Mutating a minibinder against a SpoU rRNA methylase

The binder covers an exposed β-strand edge and the helices on either side of it in a SpoU rRNA methylase family enzyme from Methanococcaceae. This surface is hydrophobic in the middle, with asparagines at one end and acidic residues at the other. All structures and binding outcomes described here are computed, not measured.

Target sequence: MFIALHNTFSSKQLEEFTKTVFGMGIDSVIFTRATGSAAQNGVPIAQKLAIKLNKNLMFLEDIDDAVEILNPERVILVADRGIASEKIDFKSIGKRDLIIFSGNSSGFSKKELEKGNGMHILENNIGAIGEVAIFLYKMNE

Starting binder, 73 residues: MKKMKLKNPTVYQKGDSLVVELRLEYEDGEIETYTLEFKSKKIAKRVRDVFYSRSPEAVKLLIEEKEKEEEEE

Computed backbone of the complex, before any changes:
Amino acid sequence: MFIALHNTFSSKQLEEFTKTVFGMGIDSVIFTRATGSAAQNGVPIAQKLAIKLNKNLMFLEDIDDAVEILNPERVILVADRGIASEKIDFKSIGKRDLIIFSGNSSGFSKKELEKGNGMHILENNIGAIGEVAIFLYKMNE
Amino acid sequence: MKKMKLKNPTVYQKGDSLVVELRLEYEDGEIETYTLEFKSKKIAKRVRDVFYSRSPEAVKLLIEEKEKEEEEE
């Protein structure tokens, strides 16, 4: 499976997301629409970590570009229960799935949600780092 | 040919172009770095094959696509 963070502008968030995903045994991390400090400062930090750990990175402009390159069976957008009423089914997730987390506190736009399947992990939003950590913990159970 | 491993493949997108950074580590510890810029996402399958397999064969095909693109220019 592929793990992505969409629309982060924070170098710290980009770094911590990379550390979390790689540290939990996932080989590839994708960033879509990383901007500002995330793009300028966070990308070099993530690359140094990926070199050290022999892991894979993609830095892409948008969700559509990630879908084109990876050709996933499913695109899952992790959103709050109020936005995405379907609960994620951890057992259904396979090697060809793309799981996207939001790096923006506003979440995914309506247009972005139409690009895949919105699903929730938790009742309340705890931010992308916590959500990806819980997601990966549950996948490894 | 030397036995080699693909290390830390990375993709950067610049508008309609993809920049693919490849690091090849050989048995003697030598690292060879390739930075390949493709003008379009038409090479998506070759990039995907590298990221899914990390095989020397997938890497060779991707490099061949860059050589082919340069000849057409």

The binder's first strand pairs with the backbone of target Leu57 and Phe59, while its first helix lies against target Phe2, Met58 and Ile69. Each mutant is made from the running best, initially the starting binder, and replaces it only if predicted to bind better. Mutated residues belong to the binder, and the partners they contact belong to the target.

1. Lys7Leu+Pro9Met alters the first strand, where Lys7 touches target Asn54 and Pro9 rests on Asn56 while pairing with Leu57. This mutant should bind more tightly than the starting binder, and it becomes the running best. Leu7 still touches Asn54, and Met9 keeps the pairing while adding a backbone hydrogen bond to Asn56. Proline lacks a backbone NH, so replacing it plausibly suits the strand, although neither mutation is tested alone.

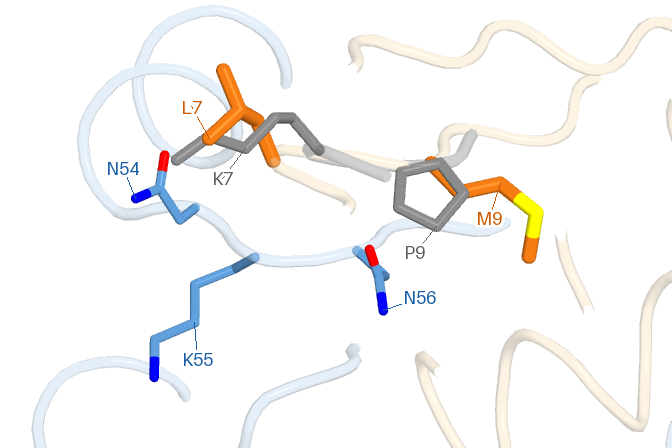
Lys7Leu and Pro9Met, with old side chains gray, new ones orange, and target Asn54, Lys55 and Asn56 blue. Dashes in these pictures mark polar contacts in a single prediction; the text counts only contacts that most of the models share.

2. Leu7His+Glu21Ala+Phe51Tyr+Arg54Met changes Leu7 beside target Asn54, Glu21 bonded to Gln47, Phe51 against Phe2, Ile30 and Met58, and loop residue Arg54 bonded to Asn54 and Asn56. Adding these mutations is expected to weaken binding. His7 still touches Asn54, but Ala21 and Met54 lose their hydrogen bonds. Tyr51 bonds to the Leu57 backbone and leaves Ile30; its hydroxyl may be costly to bury in this hydrophobic patch.

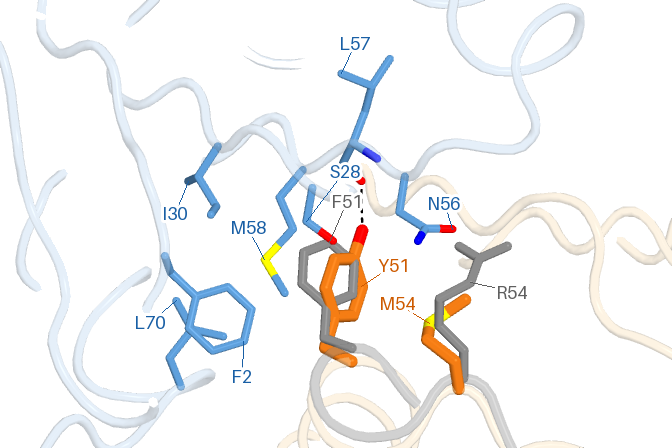
Phe51Tyr and Arg54Met with target Phe2, Asn56, Leu57 and Met58.

3. Tyr12Phe+Lys41Arg replaces a strand tyrosine lying on target Phe59 and a loop lysine salt-bridged to Asp65 and Glu68. Modeling suggests that the binder retains its affinity. Phe12 also reaches Val43 and Gln47, and Arg41 keeps both bridges, while binder Thr10 loses its hydrogen bond to Gln47. Conserving the ring and the charge probably preserves what matters.

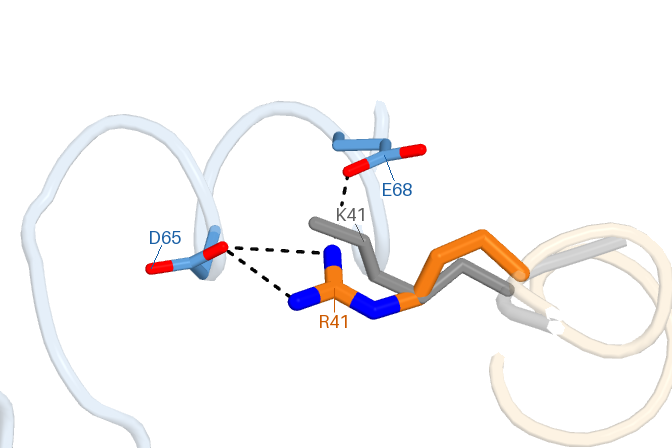
Lys41Arg with target Asp65 and Glu68.

4. Met9Tyr+Glu21Gln changes Met9, whose backbone bonds to target Asn56 and Leu57, and second-strand Glu21, which bonds to Gln47. The predicted effect on binding is neutral. Tyr9 adds a hydrogen bond to Ser28 and packing against Asn56 and Met58, but binder Gln21 and Thr10 let go of Gln47. The gains and losses may cancel.

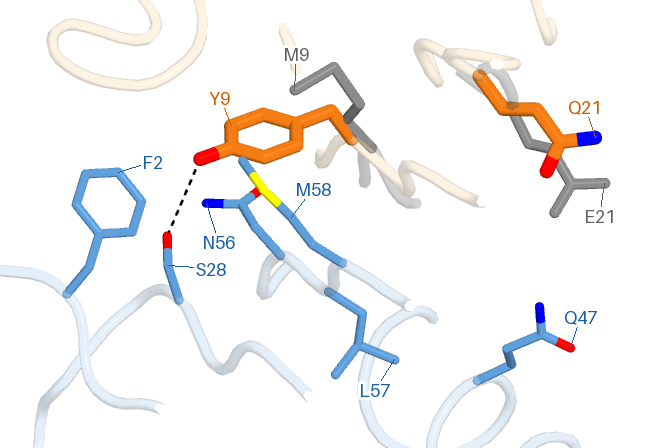
Met9Tyr and Glu21Gln with target Ser28, Gln47, Asn56 and Met58.

5. Leu18Arg+Tyr52Arg replaces second-strand Leu18, against target Ile69, and helical Tyr52, which touches Phe2 and bonds to the Leu70 backbone. The pair is predicted to leave binding unchanged. Arg18 bridges to Asp65 and Glu68, though binder Lys41 loses Asp65. Arg52 gives up the Leu70 bond and approaches the like-charged Arg96, perhaps offsetting the new bridges.

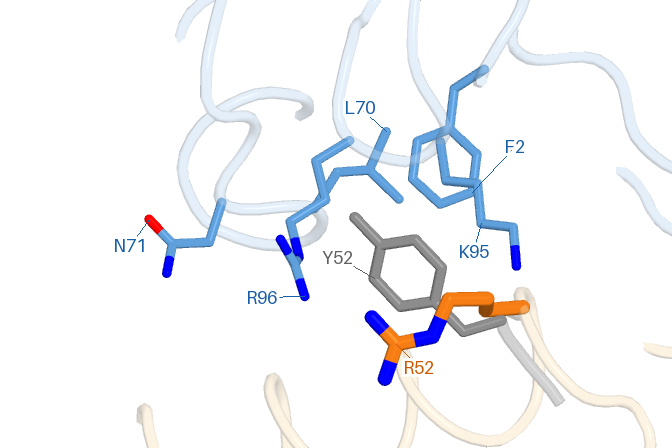
Tyr52Arg with target Phe2, Leu70 and Arg96.

6. Glu21His+Arg54Glu exchanges two hydrogen-bonding residues, Glu21 at target Gln47 and Arg54 at Asn54 and Asn56. The mutant is expected to bind about as well as the running best. His21 makes no lasting contact, and Glu54 keeps the Asn56 bond while sitting near the acidic Asp27. Neither original side chain appears essential.

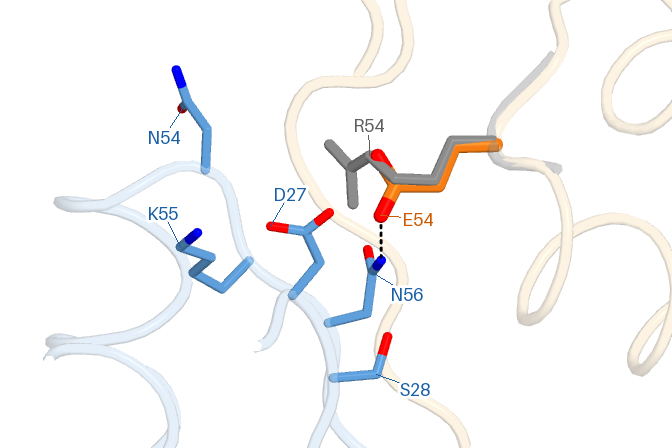
Arg54Glu with target Asp27, Asn54 and Asn56.

7. Thr10Ile+Phe51Met changes Thr10, which bonds to target Gln47 and touches Leu57 and Phe59, and Phe51, on the patch around Phe2 and Met58. Adding these mutations is predicted to tighten binding, and both are carried forward. Ile10 keeps the packing, binder Tyr12 now bonds to Gln47, and Met51 contacts Phe2, Asn56, Met58 and, newly, Leu70. A more hydrophobic strand residue or a more adaptable helix side chain could each explain the gain.

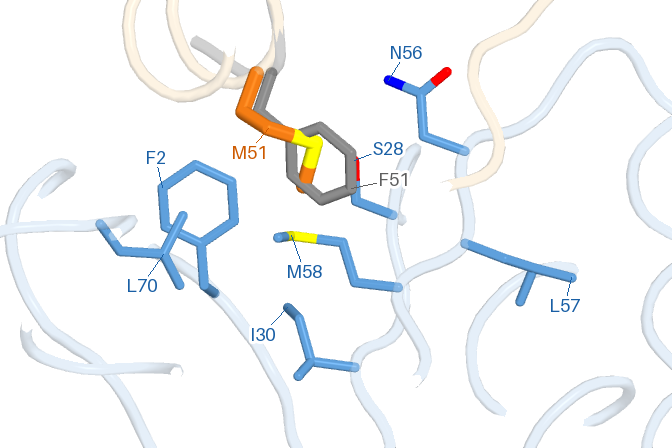
Phe51Met with target Phe2, Asn56, Met58 and Leu70.

8. Lys14Pro+Arg54Trp replaces first-strand Lys14, which only grazes target Glu61, and Arg54, bonded to Asn54 and Asn56. Modeling suggests that the binder loses affinity. Pro14 remains marginal to the interface, and Trp54 leans on Asn56 without hydrogen bonds. Proline may strain the strand, or tryptophan may be too bulky for the loop; the contacts do not settle it.

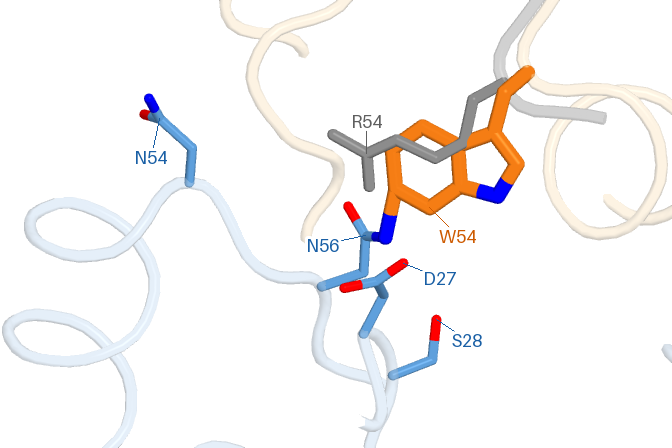
Arg54Trp with target Asp27, Asn54 and Asn56.

9. Met9Ala+Arg23Tyr+Ala44Ser+Tyr52Arg alters Met9, paired with target Leu57; Arg23, bonded to the Ile51 backbone; Ala44, against Ile69; and Tyr52, at Phe2, Leu70 and Arg96. The predicted effect is strongly unfavorable. Ala9 keeps the pairing and Ser44 still meets Ile69, but Tyr23 scarcely reaches Ile51 and Arg52 loses the Leu70 bond. Binder Arg48 and Arg52 both lie near target Arg96, so repulsion may compound the lost hydrogen bonds.

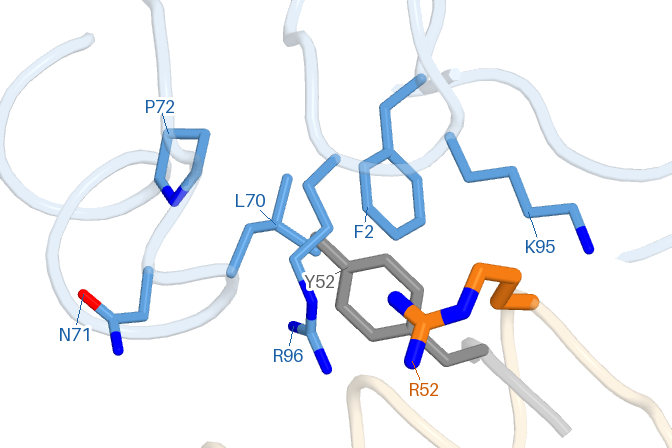
Tyr52Arg with target Phe2, Leu70, Lys95 and Arg96.

10. Tyr12Phe+Ala44Ile changes Tyr12, which lies on target Phe59 and bonds to Gln47, and helical Ala44, against Ile69. These mutations are predicted to leave binding unchanged. Phe12 keeps the packing without the hydrogen bond. Ile44 extends to Glu68, but binder Val47 loses Ile69, suggesting that the extra bulk merely redistributes contact.

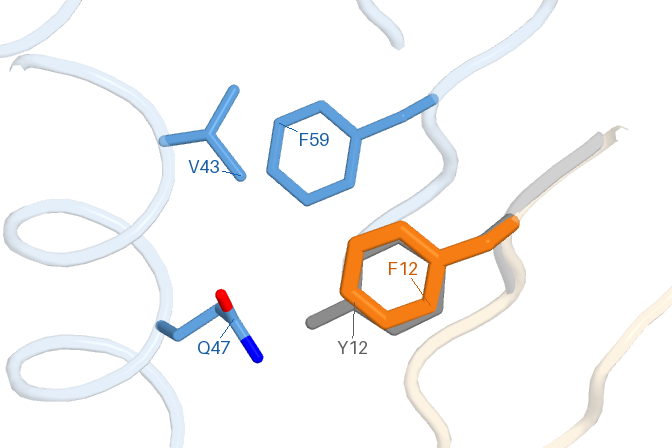
Tyr12Phe with target Val43, Gln47 and Phe59.

11. Asn8Glu+Gln13Lys replaces two first-strand amides: Asn8 bonds to the backbone of target Lys55, and Gln13 to Asp65 and the Glu61 backbone. This mutant is expected to bind less tightly than the running best. Both bonds to the target backbone disappear. Lys13 forms salt bridges with Glu61 and Asp65, but binder Lys41 loses its own to Asp65. Well-placed amides may be worth more here than added charges.

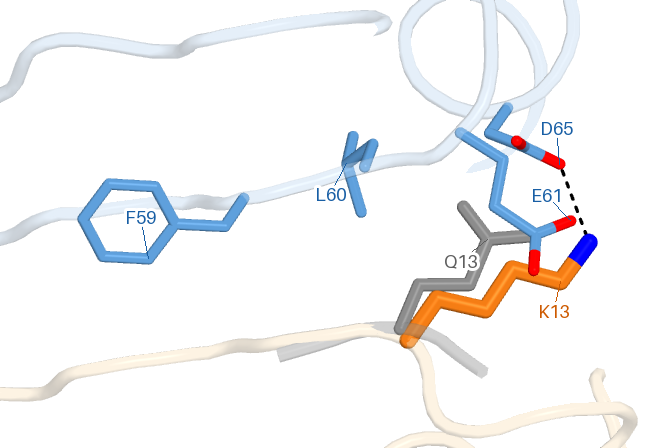
Gln13Lys with target Phe59, Glu61 and Asp65.

12. Ile10Val+Gln13Arg+Tyr52Phe+Arg54Leu changes Ile10, on target Gln47, Leu57 and Phe59, and three hydrogen-bonding residues: Gln13 (to Glu61 and Asp65), Tyr52 (to Leu70) and Arg54 (to Asn54 and Asn56). Adding all four is predicted to make binding much weaker. Val10 leaves Gln47, and although Arg13 bridges to Asp65 and Glu68, the bonds to Glu61, Leu70 and both asparagines vanish. Their combined loss is a likely cause.

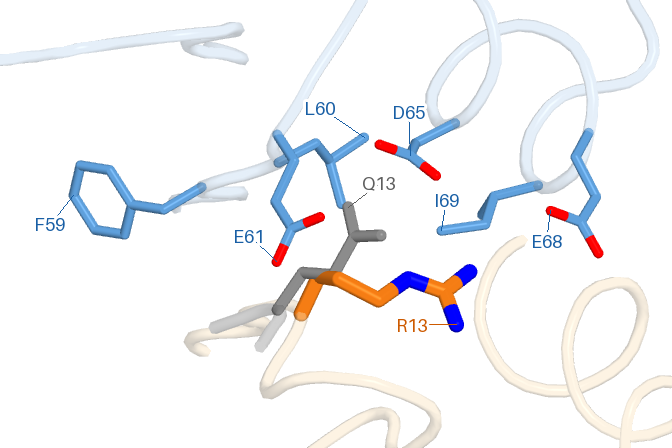
Gln13Arg with target Glu61, Asp65 and Glu68.

13. Asn8Leu+Tyr52Glu removes the side chains that bond to the backbones of target Lys55 and Leu70, respectively. Modeling suggests a large loss of affinity. Leu8 shifts onto Ala50 and Ile51, while Glu52 touches Phe2 and forms a salt bridge with Arg96. That bridge apparently cannot make up for both hydrogen bonds and the aromatic ring.

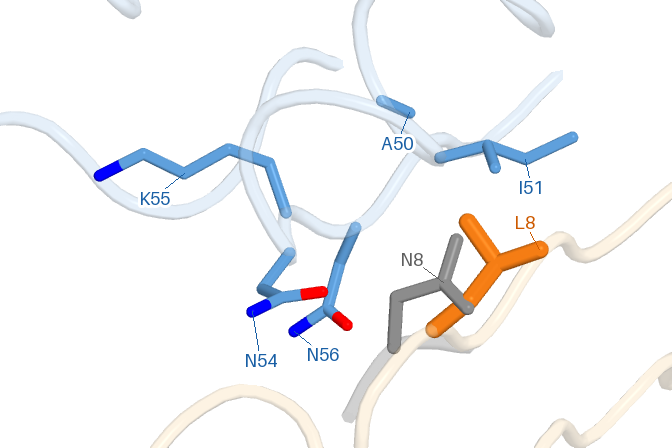
Asn8Leu with target Ala50, Ile51 and Lys55.

14. Ile10Val+Arg54Gln shortens Ile10, on target Gln47, Leu57 and Phe59, and Arg54, bonded to Asn54 and Asn56. The computed effect on binding is neutral. Val10 retains Leu57 and Phe59, and Gln54 retains the Asn56 bond. Valine seems adequate here, which points to the other mutations as the source of the loss in mutant 12.

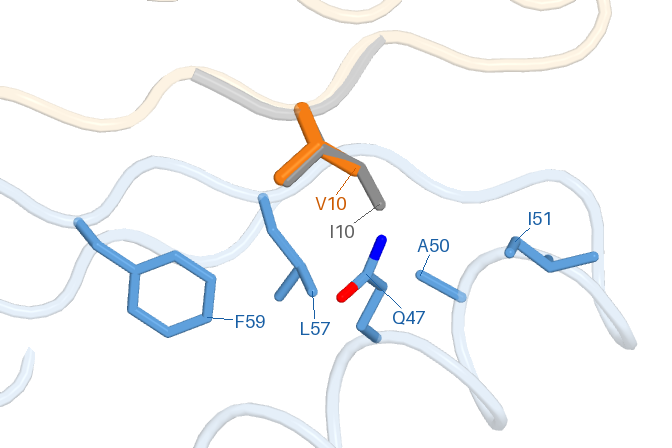
Ile10Val with target Gln47, Leu57 and Phe59.

15. Tyr12Phe+Ser17Gly changes Tyr12, at target Gln47 and Phe59, and second-strand Ser17, which has no stable partner. The pair is predicted to leave binding as it is. Phe12 lies against Val43, Gln47 and Phe59, and Gly17 stays out of contact. The tyrosine hydroxyl again looks dispensable.

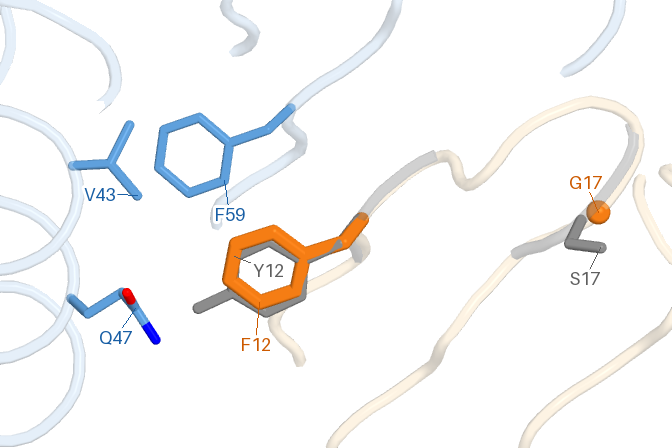
Tyr12Phe and Ser17Gly with target Val43, Gln47 and Phe59.

16. Tyr12Met+Gly15Asn replaces the ring at target Gln47 and Phe59 and a loop glycine whose backbone bonds to Glu61. This mutant is expected to bind as well as the running best. Met12 touches only Phe59, and Asn15 keeps the backbone bond. Hydrophobic contact with Phe59 may be all that position 12 needs.

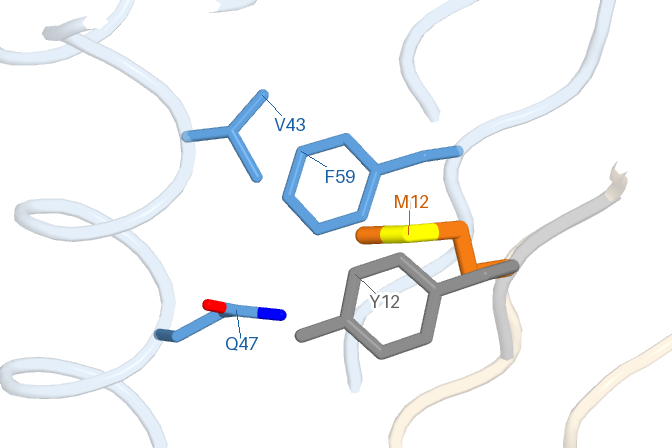
Tyr12Met with target Val43, Gln47 and Phe59.

17. Leu7Ile+Arg23Phe+Arg48Thr+Met51Ile alters Leu7, beside target Asn54; Arg23, bonded to Ile51; helical Arg48, bonded to the Glu68 and Ile69 backbones; and Met51, on the Phe2 patch. Adding these mutations is predicted to weaken binding greatly. Ile7 keeps its contact, but Phe23 loses the hydrogen bond, Thr48 retains only the Ile69 bond, and the binder's new Ile51 misses Asn56 and Leu70. Short, branched side chains at 48 and 51 probably lack the reach, though no single cause is isolated.

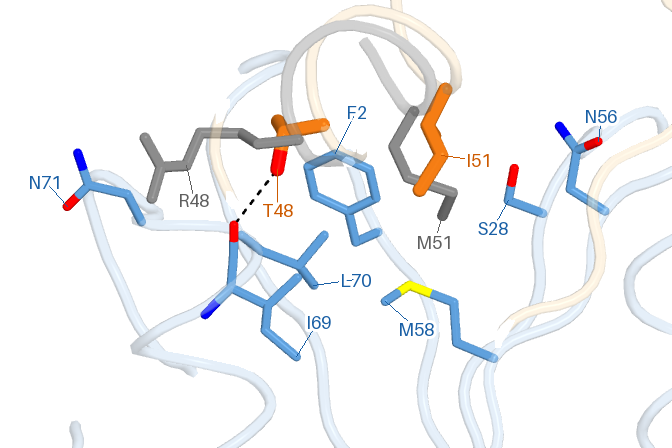
Met51Ile and Arg48Thr with target Phe2, Met58, Ile69 and Leu70.

18. Lys41Arg+Ile43Pro+Val47Ile+Arg54Gly changes Lys41, bridged to target Asp65 and Glu68; helical Ile43, without steady contact; Val47, against Ile69; and Arg54, bonded to Asn54 and Asn56. Modeling suggests that the binder gains affinity, and all four are carried forward. Arg41 and Ile47 keep the same partners, while Pro43 and Gly54 have none, so the contacts do not explain the gain. Proline near the helix start, glycine in the following loop or a fuller fit against Ile69 might contribute.

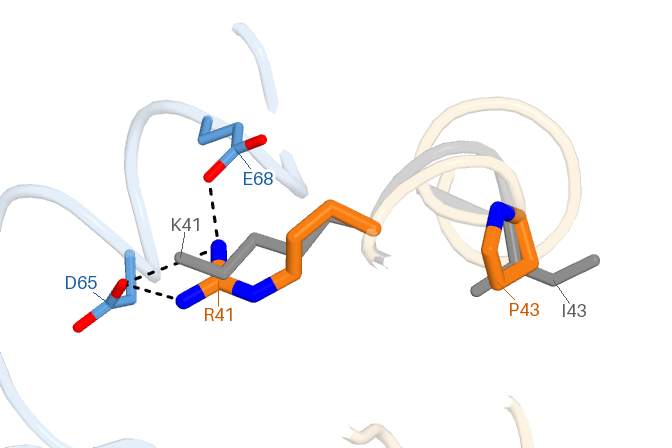
Lys41Arg and Ile43Pro with target Asp65 and Glu68.

19. Lys5Glu+Ala44Ile changes first-strand Lys5, which makes no lasting contact, and Ala44, against target Ile69. These mutations are predicted to leave binding unchanged. Glu5 stays clear of the target. Ile44 adds Glu68, but binder Leu18 and Ile47 lose Ile69, so the larger residue again seems to displace its neighbors.

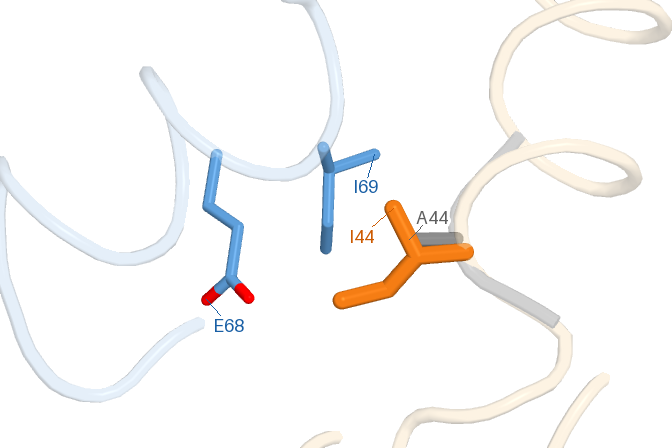
Ala44Ile with target Glu68 and Ile69.

The best design overall is mutant 18, which carries Lys7Leu+Pro9Met+Thr10Ile+Lys41Arg+Ile43Pro+Val47Ile+Phe51Met+Arg54Gly. It is predicted to bind far better than the starting binder, and its interface is modeled with confidence.

Final sequence: MKKMKLLNMIVYQKGDSLVVELRLEYEDGEIETYTLEFKSRKPAKRIRDVMYSGSPEAVKLLIEEKEKEEEEE

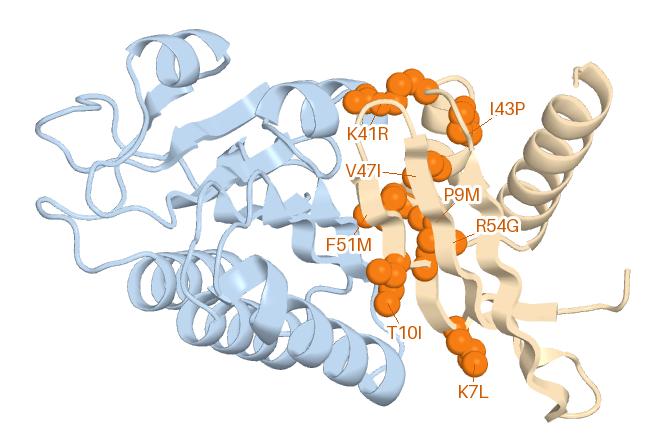
The final complex, with the target pale blue, the binder pale orange, and side chains that differ from the start as orange spheres.

The predictions favor a binder that pairs with target Leu57 and Phe59 through the backbone of positions 9, 11 and 13, with hydrophobic side chains at 10 and 12 covering Phe59. On the helix, they favor methionine at 51 against target Phe2, Met58 and Leu70, and nonpolar residues at 44 and 47 against Ile69. A positive residue at 41 complements target Asp65 and Glu68. Binder Asn8, Gln13, Arg23, Arg48 and Tyr52 all hydrogen-bond to the target backbone through their side chains and appear worth keeping, whereas positions 21 and 54 can do without their hydrogen bonds.

Because the mutations come in groups, these preferences are inferences. The clearest warning is against replacing several of those five backbone-binding residues at once, as every mutant with a large predicted loss does. The predictions also discourage proline in the pairing strand and trading established hydrogen bonds for new salt bridges.